User: My target is a thiamine-binding protein domain-containing protein: MSVLLQMAMFPTDKSESKSKEVSEVIKIIKDSGMNYQLTSMATIIETSTMKEALALVEKCYLRLEELGCSRVYATLNFDIRIGHENRLKTKIESVEKHIGEVSK

My starting design is a 75-residue minibinder: NFFRRILKLLEKLHEKAERKGGTETISLEHPPLPVQYDGDTIIMNIILDVDENASPEEEAAIEAALEAVIAELDQ

Structure prediction before any mutation:
């Protein structure tokens, strides 16, 4: 099974600049060992189970809570496919087969 | 805590949606959209706005709305 999660998670209770708190979330994703891709608007994560994806989401949220964030906004967009793997890579490769190399 | 309870409900929603199809949007201020299943694909779109100062009534309402979506998949 391939679980693709597009996640943005950040505090909304204080300043306009959230770079430290967002960086802490990205560090947890990086340290998880899951395949991921940072983009300008969100992080795309691939896990083999929904349980793994949700455990990672919880860990990110608990870190923001630990940092004193009292209000957290999160977008969680799941695309889940049974019988697939490595879609973080293969979805882009499939597009490139049709139109050539794309920006990544 | 409230966030962990929501995540457990999302896991349950996924388990139910494996029998159906899924697109879902969840907000503390809005009722969730239906989960959609397209053969071997499940799409879930969730928005969470989690406020530590939310009243127990607000938290319970969101949990109940998510539980209602889960129950609709049990048909």
């Amino acid at each position: 099974m391939s679980v693709l999660l597009q996640m943005a998670m950040f505090p909304t209770d204080k300043s306009e600049s959230k770079s430290k708190e967002v960086s802490e979330v990205i560090k947890i994703i990086k340290d998880s060992g899951m395949n991921y891709q940072l983009t300008s608007m969100a992080t795309i994560i691939e896990t083999s189970t929904m349980k793994e994806a949700l455990a990672l989401v919880e860990k990110c949220y608990l870190r923001l809570e630990e940092l004193g964030c009292s209000r957290v906004y999160a977008t969680l967009n799941f695309d889940i496919r049974i019988g697939h793997e490595n879609r973080l890579k293969t979805k882009i490769e499939s597009v490139e087969k049709h139109i050539g190399e794309v920006s990544k | 805590n409230f966030f962990r309870r929501i995540l457990k409900l999302l896991e349950k929603l996924h388990e139910k949606a494996e029998r159906k199809g899924g697109t879902e949007t969840i907000s503390l201020e809005h009722p969730p959209l239906p989960v959609q299943y397209d053969g071997d694909t499940i799409i879930m779109n969730i928005i969470l706005d989690v406020d530590e100062n939310a009243s127990p009534e607000e938290e319970a309402a969101i949990e109940a709305a998510l539980e209602a979506v889960i129950a609709e998949l049990d048909q």

How does it sit on the target?

Advisor: The structures and outcomes here are a model's predictions, plausible but not verified by measurement. The binder's third strand pairs with a target strand, its backbone hydrogen bonds extending into the loops at both ends. Along it, binder Ile42, Met44 and Val50 rest on target Ile80, Phe78 and Tyr61, while binder Asp49 and Asp51 form salt bridges with target Arg71. The binder's first helix covers a target helix, with binder Phe3 at one end of the contact and His14 at the other.

User: Suppose someone swaps in M44I, I47P and V50I. Is that an upgrade for binding?

Advisor: No, a predicted downgrade. All three lie in the third strand. Ile44 loses methionine's reach to target Met50, Pro47 only grazes target Tyr73, and Ile50 keeps valine's contacts. Lost packing may be the cost, though no substitution is isolated.

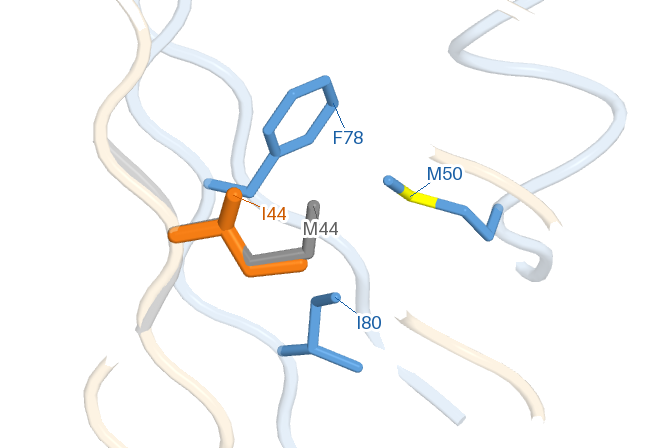
M44I beside target Met50, Phe78 and Ile80, with the old side chain gray, the new one orange and target residues blue. Throughout, dashed lines are the polar contacts of just the one model drawn; the text follows the consensus of the predictions, so the two can differ.

User: Does the binder bind better with E29D and V50I?

Advisor: Yes, better in the model. Loop residue 29 gives up a faint contact with target Arg71, Ile50 meets target Tyr61 and Val72 as valine does, and binder Glu11 picks up target Lys51. These contacts offer no clear explanation. This variant becomes the parent, the design that further substitutions build on.

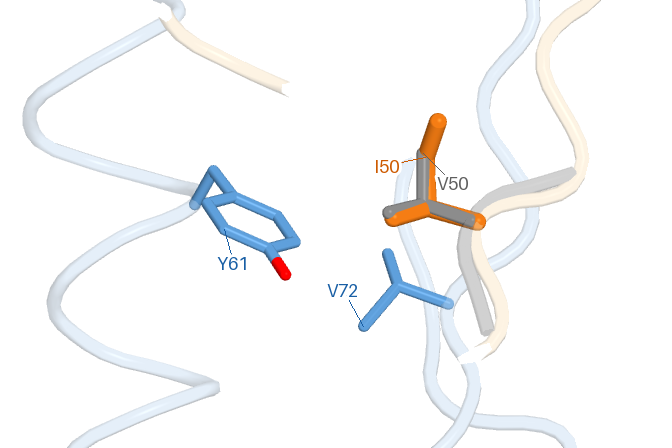
V50I beside target Tyr61 and Val72.

User: Where does a variant with L7K, D38V and L48Y stand relative to the parent?

Advisor: Far behind, by prediction. The model cannot place it reliably, so its contacts are unknown. In the parent, helix residue Leu7 touches target Val57 and Glu58, second-strand Asp38 grazes target Arg81, and Leu48 pairs with target Ala74. Added charge at 7 or bulk at 48 might disrupt the fit.

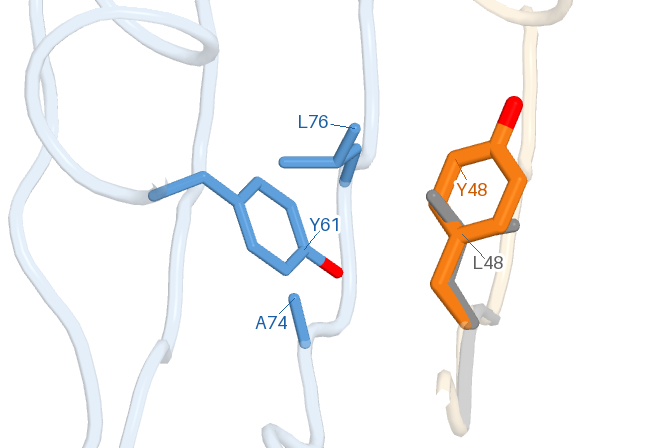
L48Y with target Tyr61, Ala74 and Leu76.

User: Is a variant with D40W and D51Q worth synthesizing for tighter binding?

Advisor: No, it is predicted to bind far worse. Trp40, in the loop before the third strand, keeps the backbone bond to target Ile82 but loses the packing. Gln51, being neutral, loses the salt bridge to target Arg71. Removing acids from a stretch that faces arginines plausibly hurts.

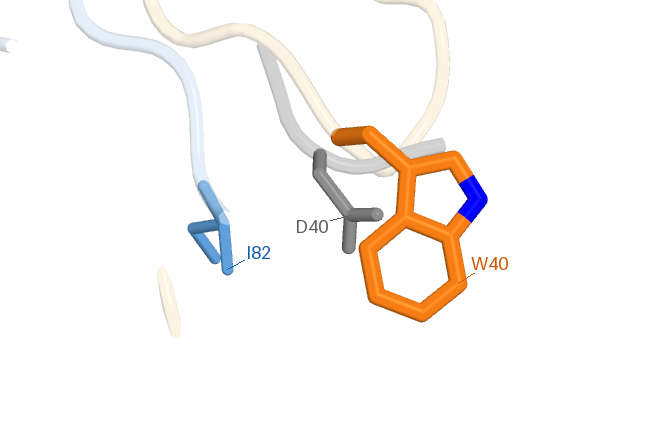
D40W beside target Ile82.

User: Do H14F, G21I and E52K push affinity up or down?

Advisor: Up, the model predicts, and all three carry forward. Phe14 meets target Met1, Met50 and Ile80 as histidine does, but its nonpolar ring may suit that greasy patch better. In the loops, Ile21 now brushes target Ile82, and Lys52 keeps the backbone bond to target Ser70. Binder Asp40 also gains a salt bridge to target Arg81, so the credit may be shared.

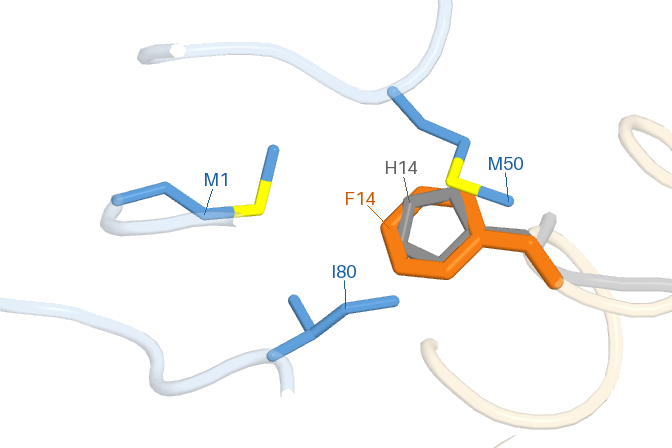
H14F among target Met1, Met50 and Ile80.

User: If F3M and I47V are the only differences from the parent, does binding remain the same?

Advisor: Yes, it is expected to stay about the same, and neither is kept. Met3 retains target Tyr61 but lets go of Val57 and Glu58, while the smaller Val47 still rests on target Tyr73. Binder Leu7 picks up target Val57, perhaps compensating.

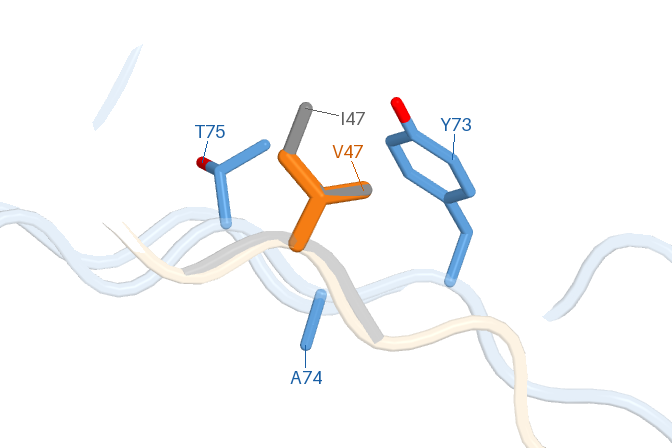
I47V beside target Tyr73, Ala74 and Thr75.

User: Would swapping in F3L and I50V be an upgrade?

Advisor: No, more of a wash in the prediction. Leu3 loses target Val57 but holds Glu58 and Tyr61, and Val50 preserves isoleucine's contacts. Both positions seem to tolerate a somewhat smaller hydrophobic side chain.

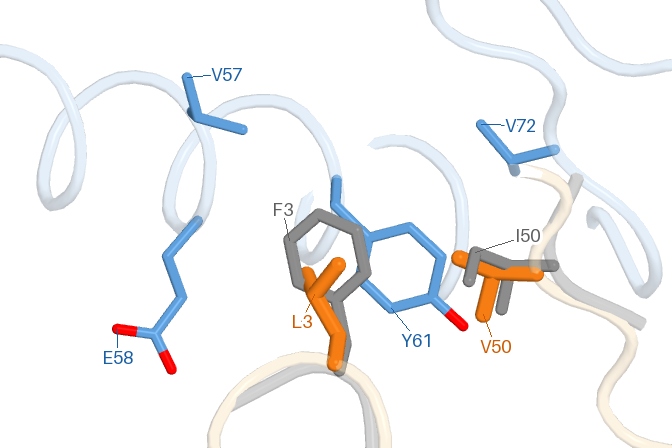
I50V and F3L with target Val57, Glu58, Tyr61 and Val72.

User: Is binding better with E11L, F14H and L48F?

Advisor: No, it is predicted to be worse. On the helix, Leu11 adds target Met50, while His14 loses target Met1. On the strand, Phe48 adds packing against target Leu76. A more polar ring at 14 may outweigh the gains, although the other substitutions could also hurt.

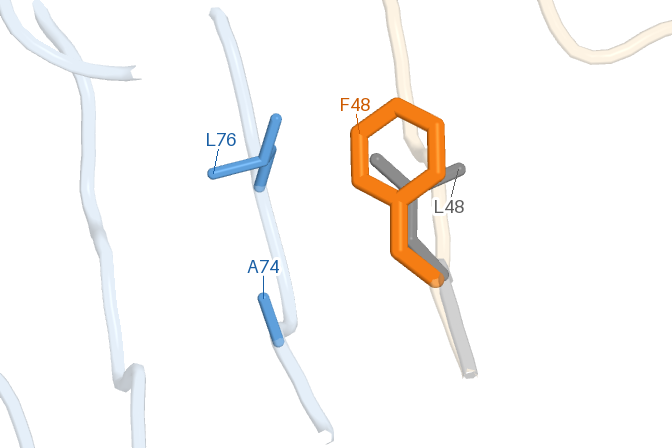
L48F beside target Ala74 and Leu76.

User: Where do R4K, E11F and D49I leave the binder relative to the parent?

Advisor: About level in predicted binding. Lys4 loses the helix's salt bridge to target Glu58, and Ile49 trades the bridge to target Arg71 for packing against it. Phe11 adds target Met50, so new nonpolar contact may offset the lost charge pairs. The parent stays.

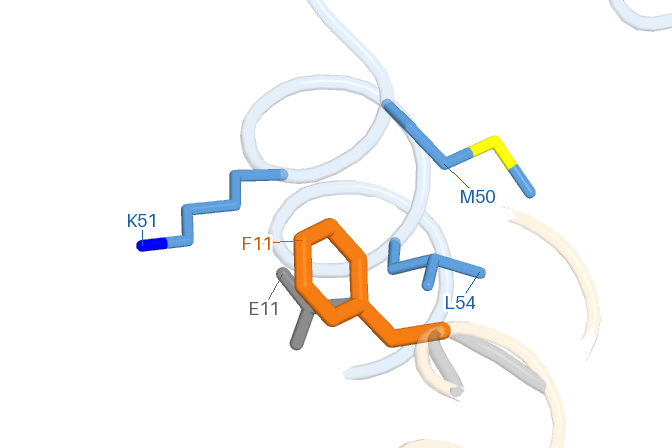
E11F beside target Met50, Lys51 and Leu54.

User: If I want tighter binding, is the variant with F14A and D40K worth making?

Advisor: No, the model expects it to bind worse. The small Ala14 keeps target Met50 but loses Met1 and Ile80. Lys40 forfeits aspartate's salt bridge to target Arg81 and hydrogen bonds to target Ile82 and His84. Both an underfilled hydrophobic patch and a positive charge near arginine could contribute.

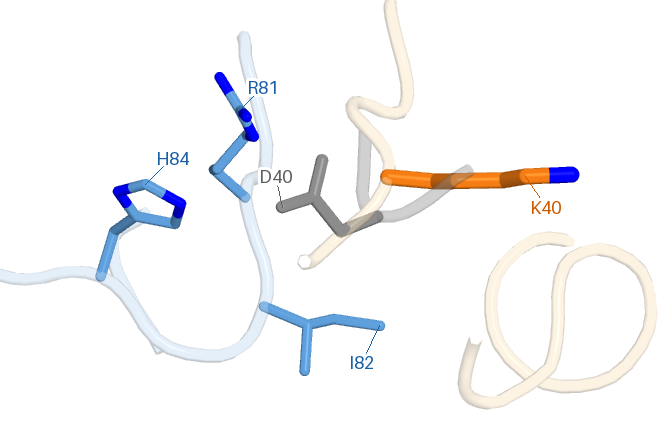
D40K near target Arg81, Ile82 and His84.

User: Which way do L7R and I21Y move affinity?

Advisor: Down, as computed. Arg7 adds a salt bridge to target Glu58 and touches target Leu54 and Ala55, while Tyr21 loses the slight contact with target Ile82. Elsewhere, binder Asn45 loses a hydrogen bond to target Asn77. The new salt bridge may not repay the cost of placing a charge between the helices.

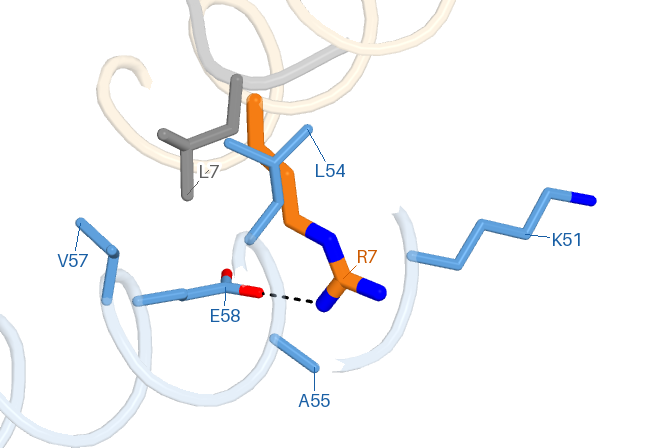
L7R with target Lys51, Leu54, Ala55, Val57 and Glu58.

User: With only T23S and I50V changed, would binding stay the same?

Advisor: Yes, roughly, according to the model. Residue 23, in the first strand, has no lasting target contact in either form. Val50 again keeps target Tyr61 and Val72, suggesting that isoleucine's extra carbon matters little. Neither substitution carries forward.

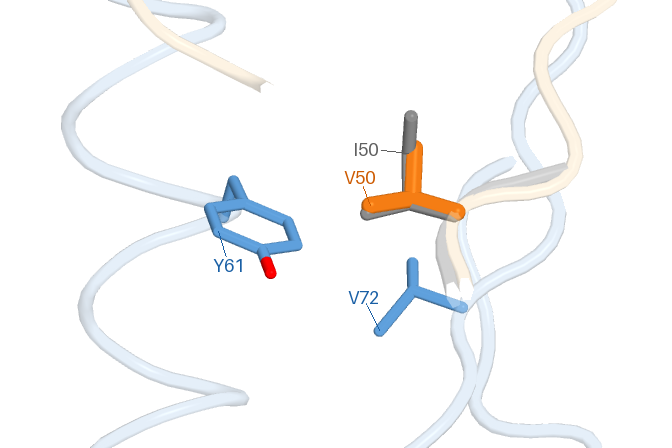
I50V beside target Tyr61 and Val72.

User: Suppose L7Y, I42T and I43L go in. Is that an upgrade?

Advisor: No, a large predicted downgrade. In the third strand, the smaller, polar Thr42 keeps its backbone bond to target Ile80 but loses the packing, while Leu43 still meets target Asp79. Tyr7 adds target Leu54, yet binder Phe3, Arg4 and Glu11 lose contacts around it. Crowding at 7 and poor filling at 42 are both plausible causes.

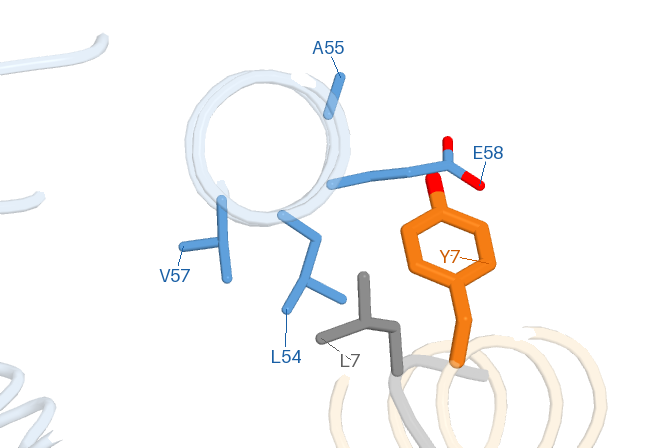
L7Y with target Leu54, Ala55, Val57 and Glu58.

User: Does the binder hold the target better with L7P and E11D?

Advisor: No, far worse in the prediction. Asp11 forms a salt bridge with target Lys51 and retains Leu54, but Pro7 only skims target Leu54 and Glu58. Proline lacks the backbone hydrogen that a helix needs, so it may distort this one.

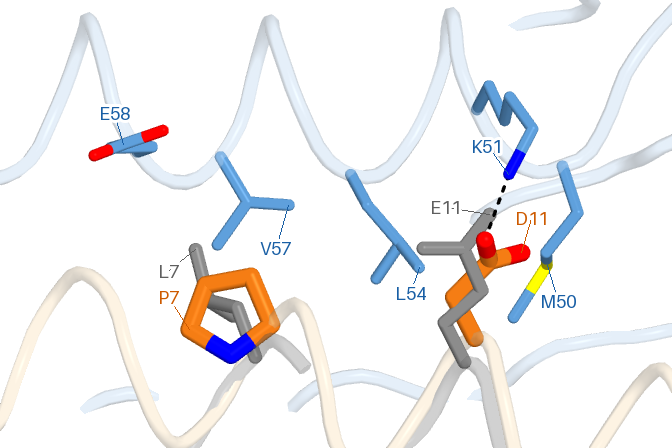
E11D and L7P with target Met50, Lys51, Leu54, Val57 and Glu58.

User: How does a variant with I42G and I50A compare with the parent?

Advisor: It falls far behind in modelled binding. Both positions keep their backbone hydrogen bonds, but Gly42 no longer packs against target Ile80, nor Ala50 against target Tyr61. Strand pairing apparently needs support from hydrophobic side chains.

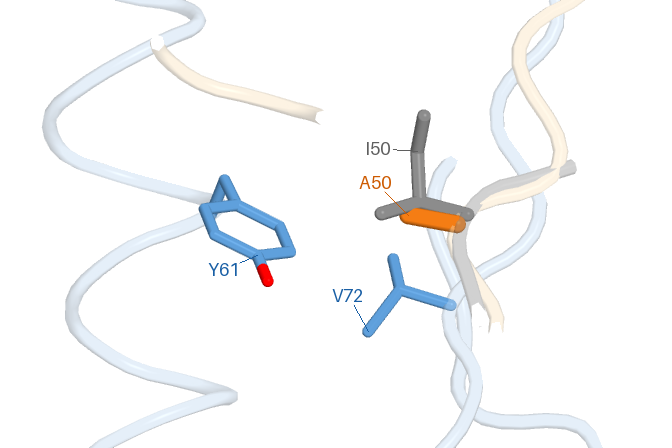
I50A beside target Tyr61 and Val72.

User: Is a variant with P34T and I47P worth synthesizing for tighter binding?

Advisor: Yes, likely worth it: predicted binding improves, and it becomes the parent. Residue 34, in the second strand, makes no stable target contact before or after. Pro47 only brushes target Tyr73 and Ala74, but binder Leu10, Leu48 and Lys52 gain contacts with target Leu54, Leu76 and Glu65, so the binder may settle differently. The earlier setback involving I47P may therefore reflect M44I or the different background.

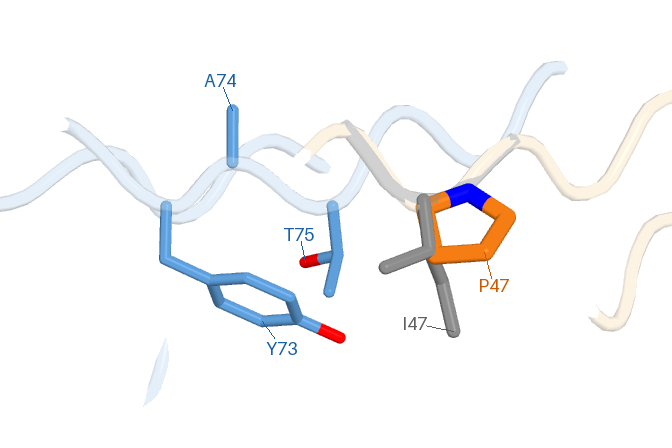
I47P beside target Tyr73, Ala74 and Thr75.

User: In your view, do D40I, I42M and I50M raise or lower affinity?

Advisor: They lower predicted affinity greatly. Ile40 loses the salt bridge to target Arg81 and the backbone bond to target Ile82. Met42, though hydrophobic, loses the packing against target Ile80. Binder Met50 adds packing against target Val72, seemingly too little to compensate.

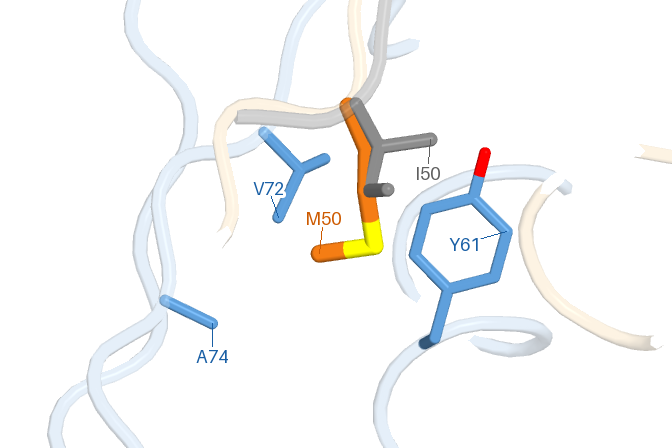
I50M with target Tyr61, Val72 and Ala74.

User: If only D40S and D49F differ from the parent, is binding unchanged?

Advisor: No, it is expected to decrease. Ser40 retains only the backbone bond to target Ile82. Phe49 lies against target Thr12, Arg71 and Tyr73, but the salt bridges at both binder positions disappear, which may outweigh the ring's added contact.

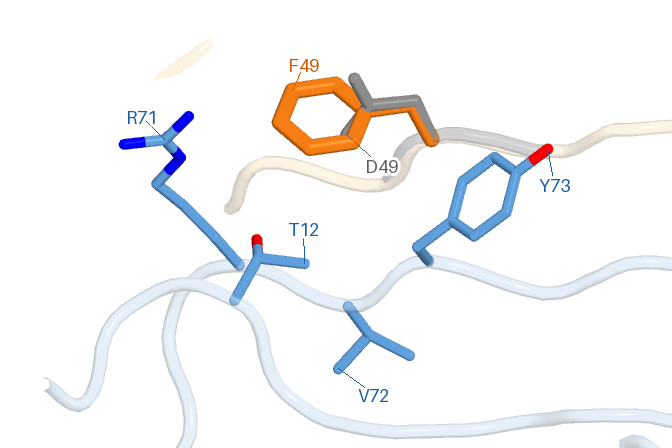
D49F with target Thr12, Arg71, Val72 and Tyr73.

User: Which design comes out best, and what does this target want from a binder?

Advisor: The best carries H14F, G21I, E29D, P34T, I47P, V50I and E52K. It has a confidently modelled interface and is predicted to bind far better than the start.

Its sequence is: NFFRRILKLLEKLFEKAERKIGTETISLDHPPLTVQYDGDTIIMNIPLDIDKNASPEEEAAIEAALEAVIAELDQ

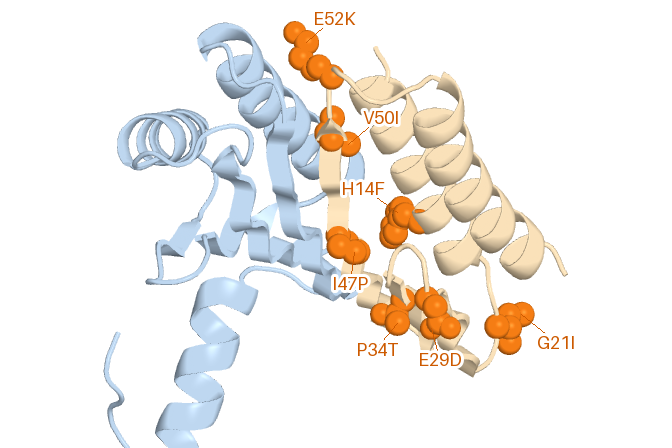
The final complex, with the target pale blue, the binder pale orange and side chains that differ from the start as orange spheres.

The predictions favor a binder strand paired along the target from Ser70 to Ile82, backed by hydrophobic side chains: isoleucine at 42 against target Ile80, methionine at 44 against target Met50 and Phe78, and isoleucine or valine at 50 against target Tyr61. They also favor acids facing the target's arginines, especially binder Asp40 near target Arg81, and probably binder Asp51 near target Arg71. Binder Asp49 appears more negotiable.

On the binder's helix, they favor phenylalanine at 14 for the patch of target Met1, Met50 and Ile80, and leucine at 7, while position 3 accepts other hydrophobic residues. Since the substitutions come in groups, each preference is an inference. The predictions argue against a charge, a bulky ring or proline at 7, histidine or alanine at 14, replacing Asp40, and stripping the side chains from 42 and 50.